Student: The target is an NADPH-dependent FMN reductase-like domain-containing protein.

Target sequence: MNKPNIAVILGSIREGRAGEKVAKWFMDATKEITSAQFTLVDLKDHPLPLFADAISPAYREGKHTNPDVQAWLDSIAGADGYIFITPEYNHGVPGPLKNAVDYGYKEWNGKPIGFVGYGGVAGGARSIEHWRQIAAELQMFDVREAVLIPIVWEAFDAEGKLQNSEMHAKTANIIVEKVAKLATQLKA

Starting minibinder: SLLDELEEYADDPLIREMARYVKEAKAKGNKKEARFAAAYLAYYYLYYNDPDALDNMTDEEILALFS

Structure prediction before any mutation:
């Protein structure tokens, strides 16, 4: 009732996406945290067209005319904070997640965000640094610590166990506790 | 070694823990664990000491830094 709701956004939609395994791991690794409620928001469930609105989202009044976009906006507006599970595509943010983010402005304002990255050897780090710049424009408060899952195509064994899962889990729990604390403080 | 120095002297406790973990994984012969931990450590080291190098290094060069 008084716990913040944190949306864990699965930020990829490609076929065979590694992000599904990362999200499953993350939710399991953080399930004992009781300072917040966590809702998985799978971007694949939100069929958003490429952003082409004539009016900046910052000035949008009322509901969006596309019901799929409005459902997405309702999802993110209802959260008190966020964790993005995000790949690194071409040293940057993934297009589908950036597109989804671009539909909102006020829905993001004043809320904390943390990151779970994955990709090649840098583990999504470059994507996350771009996300921090984007979050700053959206007037969000990012958490410094990030989960970075390097070489993601080799990171999970046949049983779905993440390589170095204990090390990653320590970082994940730090992120979640900080996002939850900030969300509680900022919504008051 | 750089790994030894990070384990002992890095200000960031996550970096110290990762350096220890890489060394322990190598000692156990767990090459896959060591490689993944080394990549994570390389990101943090380069980010704080030479962020331009991170943008200019190949994956193989980054992975080799603490391999």
């Amino acid at each position: 009732m008084n716990k913040p709701n944190i949306a864990v956004i699965l930020g990829s939609i490609r076929e065979g996406r590694a992000g599904e395994k990362v999200a499953k791991w993350f939710m399991d690794a953080t399930k004992e945290i009781t300072s917040a409620q966590f809702t998985l928001v799978d971007l694949k469930d939100h069929p958003l067209p490429l952003f082409a609105d004539a009016i900046s989202p910052a000035y949008r009044e009322g509901k969006h005319t596309n019901p799929d976009v409005q459902a997405w906006l309702d999802s993110i507006a209802g959260a008190d904070g966020y964790i993005f599970i995000t790949p690194e595509y071409n040293h940057g943010v993934p297009g589908p997640l950036k597109n989804a983010v671009d539909y909102g402005y006020k829905e993001w304002n004043g809320k904390p965000i943390g990151f779970v990255g994955y990709g090649g050897v840098a583990g999504g780090a470059r994507s996350i640094e771009h996300w921090r710049q984007i979050a700053a424009e959206l007037q969000m408060f990012d958490v410094r610590e990030a989960v970075l899952i390097p070489i993601v195509w080799e990171a999970f064994d046949a049983e779905g166990k993440l390589q170095n899962s204990e090390m990653h889990a320590k970082t994940a729990n730090i992120i979640v506790e900080k996002v939850a604390k900030l969300a509680t403080q900022l919504k008051a | 070694s750089l790994l030894d120095e990070l384990e002992e002297y890095a200000d960031d406790p996550l970096i110290r823990e990762m350096a220890r973990y890489v060394k322990e994984a190598k000692a156990k012969g767990n090459k896959k664990e060591a490689r993944f931990a080394a990549a994570y450590l390389a990101y943090y080291y380069l980010y704080y000491n030479d962020p331009d190098a991170l943008d200019n290094m190949t994956d193989e060069e980054i992975l080799a830094l603490f391999s």

Tutor: All the structures and binding effects we discuss are computed predictions rather than measurements.

Student: The first mutant changes the binder's Y to Q at position 48 and D to Y at position 55. What happens?

Tutor: The starting binder has no reliable placement on the target, so neither old residue has contacts to describe. The mutant is predicted to bind more tightly and becomes the reference, the design that later mutations build on and are compared with. Q48, in helix 3, lies against target R144 and hydrogen-bonds to it, while Y55, in helix 4, rests on target R126. An amide can accept a hydrogen bond from arginine and an aromatic ring can stack against it, so either mutation could be helping.

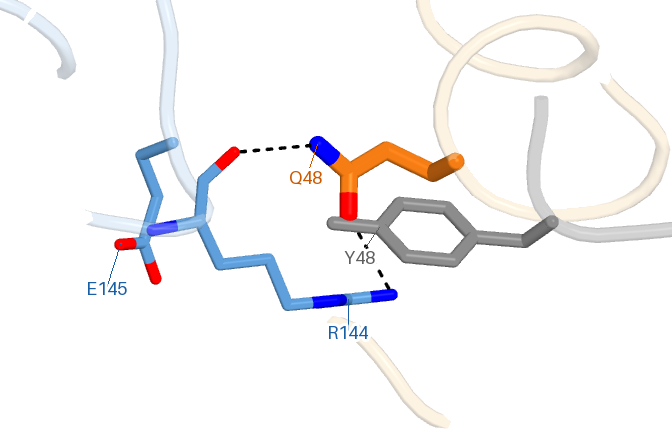
Y to Q at binder position 48 beside target R144 and E145, with the old side chain gray, the new one orange and target residues blue. Throughout, dashed lines are the polar contacts of just the one model drawn; the description keeps to bonds found in a majority of the models.

Student: What about Y to I at position 40 with Y to P at position 47?

Tutor: Both sit in helix 3. Y40 touches target L148, M167 and H168 and hydrogen-bonds to T171. Y47 touches target E129, R132 and A146, with hydrogen bonds to R132 and the R144 backbone. The pair is predicted to be roughly neutral, and the reference stays. I40 meets target L148 and P150, while P47 makes no lasting contact. New contacts elsewhere, from binder A39 to target V121 and binder Y43 to target E129, may offset the losses.

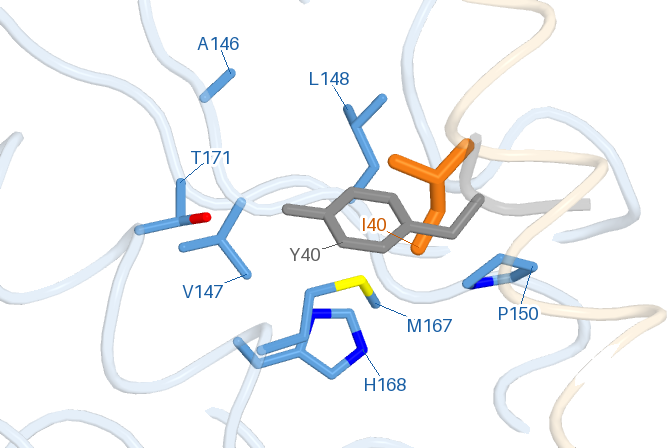
Y to I at binder position 40, with target L148, P150, M167, H168 and T171.

Student: And F to S at position 36 with A to L at position 37?

Tutor: In helix 3, F36 nestles among target P150, I151, E154, A155 and Q163, and the A37 backbone hydrogen-bonds to target N164. These mutations are predicted to destabilize the complex, and the binder's placement becomes uncertain. Serine probably cannot cover the ring's patch, and leucine may crowd its surroundings, but the two effects cannot be separated.

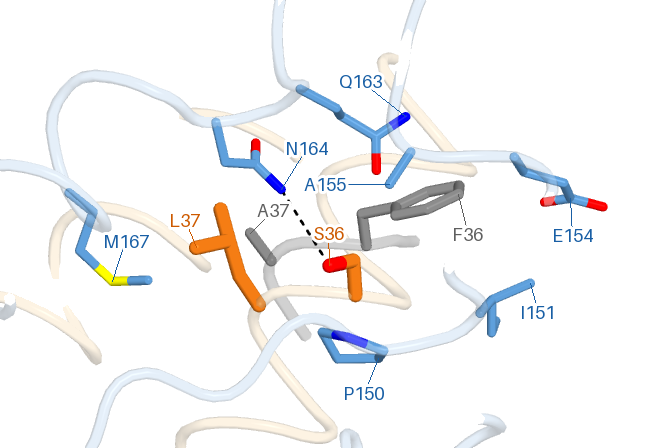
F to S at binder position 36 and A to L at position 37, with target P150, I151, E154, Q163 and N164.

Student: How does Y to E at position 21 fare alongside E to S at position 33?

Tutor: Y21, in helix 2, leans on target N164 and M167, while E33, in helix 3, only grazes target Q163 and N164. This mutant is inferior by the score, and no dependable binding arrangement emerges. Replacing a ring with a charge beside methionine plausibly costs nonpolar contact, though the serine may contribute too.

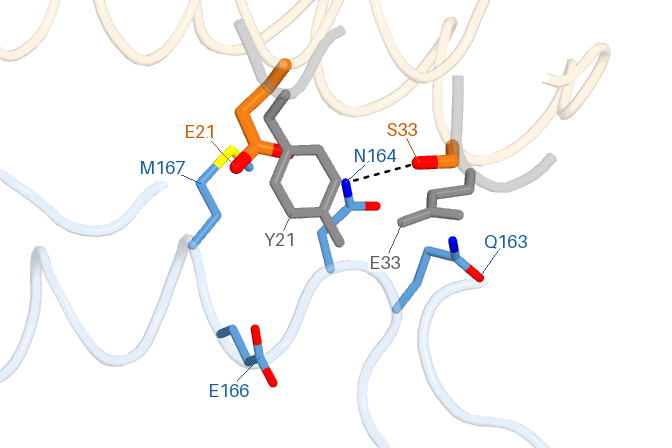
Y to E at binder position 21 and E to S at position 33, with target Q163, N164, E166 and M167.

Student: What does Y to F at position 44 do?

Tutor: Y44, in helix 3, sits against target L148. The mutation is predicted to be deleterious, leaving the binder without a well-defined position. Only a hydroxyl is removed, and it has no modelled hydrogen bond to the target, so the contacts do not explain this result.

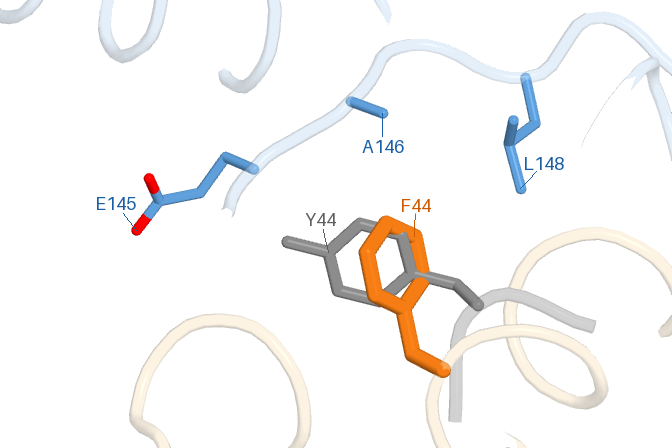
Y to F at binder position 44, with target E145, A146 and L148.

Student: What about Y to F at position 43 with P to K at position 51?

Tutor: Y43, in helix 3, touches target V121 and A122, and P51, in helix 4, just brushes target E129. This mutant is predicted to bind far more tightly and becomes the reference. F43 keeps both contacts and adds target A125, while K51 forms a salt bridge with target E129. Binder Y40 also gains target V147, though binder Y47 loses its hydrogen bond to target R132. Phenylalanine likely suits that nonpolar patch and lysine complements the acid, but neither can take sole credit.

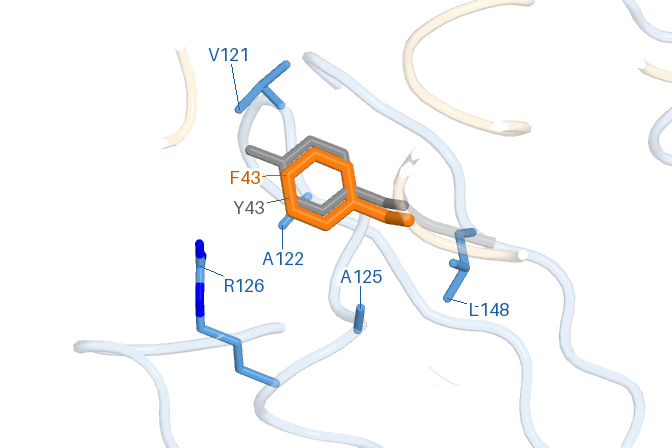
Y to F at binder position 43, with target V121, A122, A125, R126 and L148.

Student: And Y to L at position 44?

Tutor: In the current reference, Y44 lies against target E145. Leucine is predicted to destabilize the complex greatly, and its contacts cannot be assigned with confidence. Since phenylalanine also falls short, the position may need tyrosine's full reach or its polar tip.

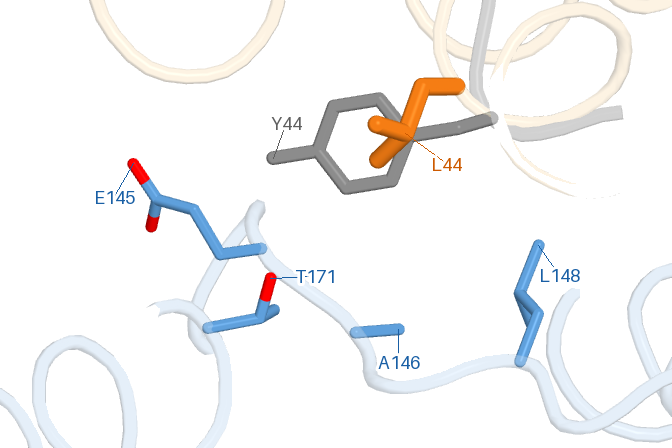
Y to L at binder position 44, with target E145, A146, L148 and T171.

Student: What follows from L to Y at position 14 with E to K at position 33?

Tutor: L14, in helix 2, touches target I174, and the E33 backbone hydrogen-bonds to target N164. The mutant is far inferior by the score and has no trustworthy placement. Tyrosine may be too bulky, or the charge reversal may be unfavorable. Lysine could make the same backbone bond, so that contact alone offers no explanation.

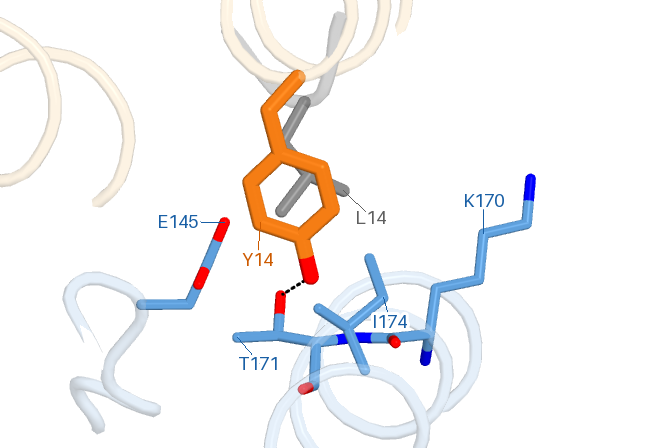
L to Y at binder position 14, with target E145, K170, T171 and I174.

Student: How about Y to D at position 21 with F to H at position 36?

Tutor: Y21 now hydrogen-bonds to target N164 as well as touching it and M167. F36 still covers the patch around target P150 and I151. Together the mutations are predicted to be strongly deleterious, with no clear docking arrangement. Both introduce smaller, more polar side chains, probably weakening the packing.

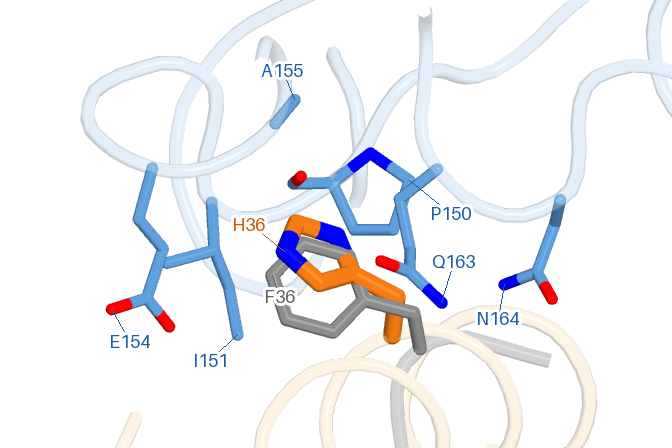
F to H at binder position 36, with target P150, I151, E154, A155 and Q163.

Student: And Q to E at position 48 with L to Y at position 54?

Tutor: Q48 hydrogen-bonds to target R144. L54, in helix 4, rests against target R126 and hydrogen-bonds to it through its own backbone. The mutant is predicted to bind far more weakly, and where it sits is uncertain. Glutamate might seem a natural partner for arginine, but the neighboring target E145 could repel it. Alternatively, tyrosine may not fit in leucine's space.

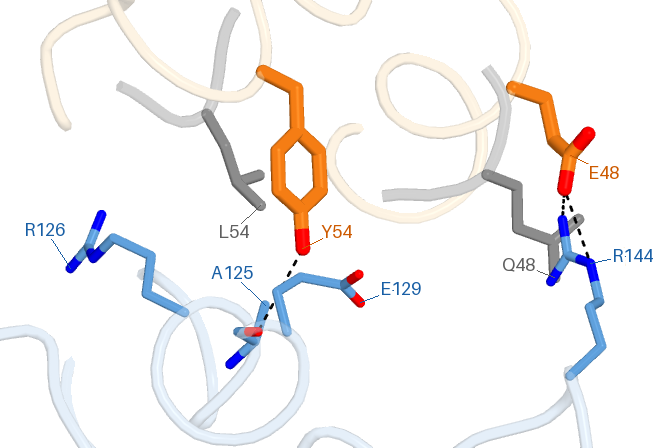
Q to E at binder position 48 and L to Y at position 54, with target A125, R126, E129 and R144.

Student: What if F to H at position 36 comes with Y to M at position 40?

Tutor: F36 occupies its patch around target P150. Y40 touches target V147, L148, M167 and H168, and hydrogen-bonds to T171 and the A146 backbone. By the score, this pair is far inferior. H36 keeps most of the old neighbors and hydrogen-bonds to the target's P150 backbone, but M40 retains only target M167 and H168. Binder A37 and Y47 also lose hydrogen bonds, despite new packing from binder E17, K32 and R35. Losing tyrosine's ring and hydroxyl may matter, but isoleucine there is tolerated in an earlier pair, so histidine could share the blame.

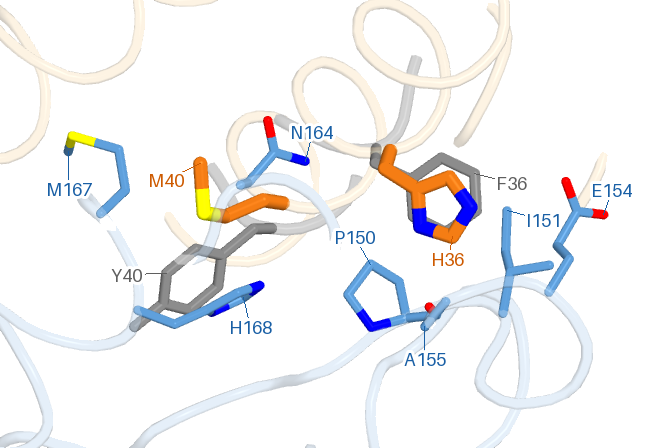
F to H at binder position 36 and Y to M at position 40, with target P150, I151, E154, M167 and H168.

Student: What does Q to H at position 48 do?

Tutor: Q48 lies along target R144 and hydrogen-bonds to it. Histidine is predicted to destabilize the complex substantially. It still touches target R144, but its hydrogen bond goes to the backbone. Binder D12 gains a salt bridge to that arginine, and binder Y47 regains target R132. Meanwhile, binder F43 loses target A125, and binder Y47 and L54 lose hydrogen bonds to target A146 and R126, respectively. The rigid ring may shift the interface in a way that flexible glutamine does not.

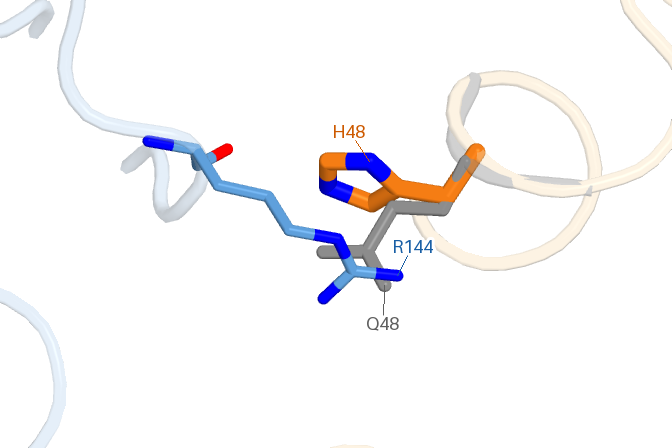
Q to H at binder position 48, with target R144.

Student: How does Y to E at position 40 fare with F to Y at position 43?

Tutor: Y40 has its packing and hydrogen bonds around target L148 and T171, and F43 covers target V121, A122 and A125. Binding is predicted to be much weaker, with no reliable fit. Glutamate probably puts a charge into largely nonpolar surroundings, while tyrosine returns a hydroxyl to a greasy patch. Either could be costly.

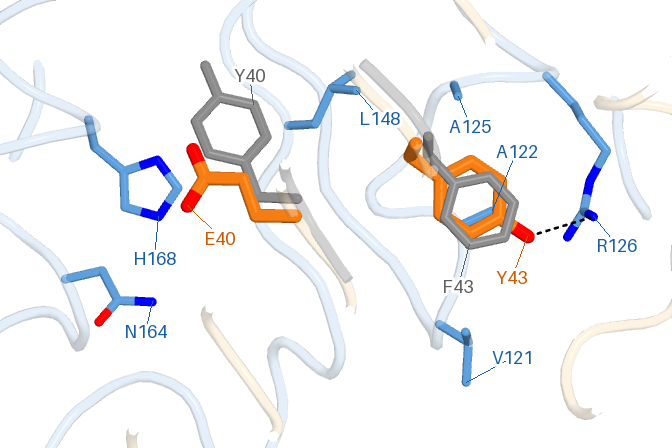
Y to E at binder position 40 and F to Y at position 43, with target V121, A122, A125, L148 and H168.

Student: And Y to D at position 21 by itself?

Tutor: Y21 contacts target M167 and hydrogen-bonds to target N164. This single mutation is predicted to be strongly deleterious, and the binder no longer settles into a clear position. Short, charged aspartate likely cannot replace the ring's packing, which also fits both earlier mutants with an acid here.

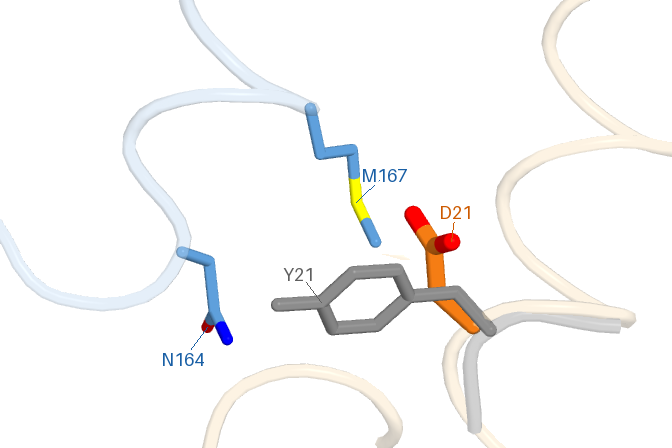
Y to D at binder position 21, with target N164 and M167.

Student: What about Y to S at position 47?

Tutor: Y47 touches target E129, A146 and L148 and hydrogen-bonds to the backbones of target R144 and A146. Serine is predicted to stabilize the complex, making this mutant the reference. S47 touches only target E129. However, binder Y44 now reaches target A146 and binder Y55 hydrogen-bonds to the target's R126 backbone, while binder L14 leaves target I174. A smaller residue may let its neighbors settle more favorably, outweighing its own lost contacts.

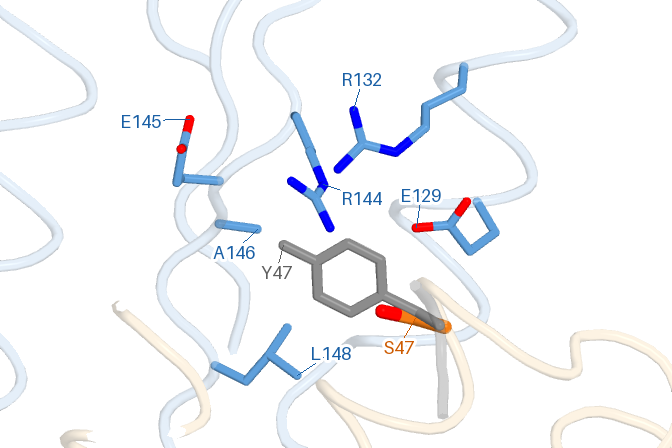
Y to S at binder position 47, with target E129, R132, R144, A146 and L148.

Student: Which design is best overall?

Tutor: This latest reference, which is predicted to bind far more tightly than the start and has a confidently modelled interface. It carries Y to F at position 43, Y to S at position 47, Y to Q at position 48, P to K at position 51 and D to Y at position 55.

Final sequence: SLLDELEEYADDPLIREMARYVKEAKAKGNKKEARFAAAYLAFYYLSQNDKDALYNMTDEEILALFS

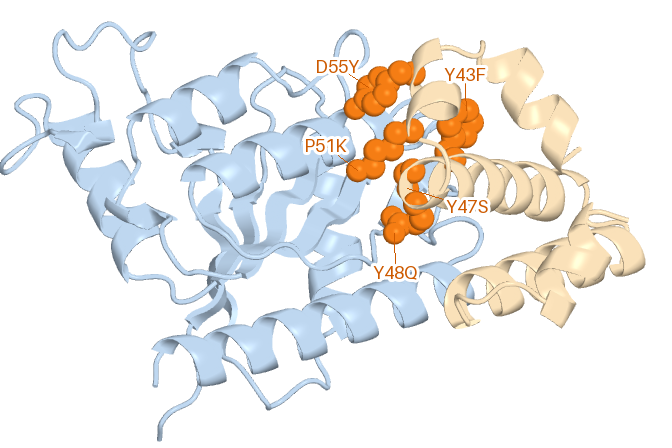
The whole final complex, with the target pale blue, the binder pale orange and side chains that differ from the start as orange spheres.

Student: So what does this target want from a binder?

Tutor: The predictions favor an aromatic face on binder helix 3: F36 against target P150 and I151, Y40 hydrogen-bonded near target L148 and T171, F43 on target V121 and A122, and Y44 beside target E145 and A146. On the same helix, they favor a small serine at position 47 and glutamine at position 48 for target R144.

On either side, they favor binder Y21 against target N164 and M167, binder K51 paired with target E129, and binder L54 and Y55 around target R126. Binder D12, E17, R35 and D59 add modelled salt bridges to target R144, K170, E154 and R126, respectively, though no mutant tests them.

Single mutations argue against aspartate at position 21, phenylalanine or leucine at position 44, and histidine at position 48. Less certainly, paired mutations argue against polar residues at position 36, acids at positions 40 and 48, and extra bulk at positions 14, 37 and 54.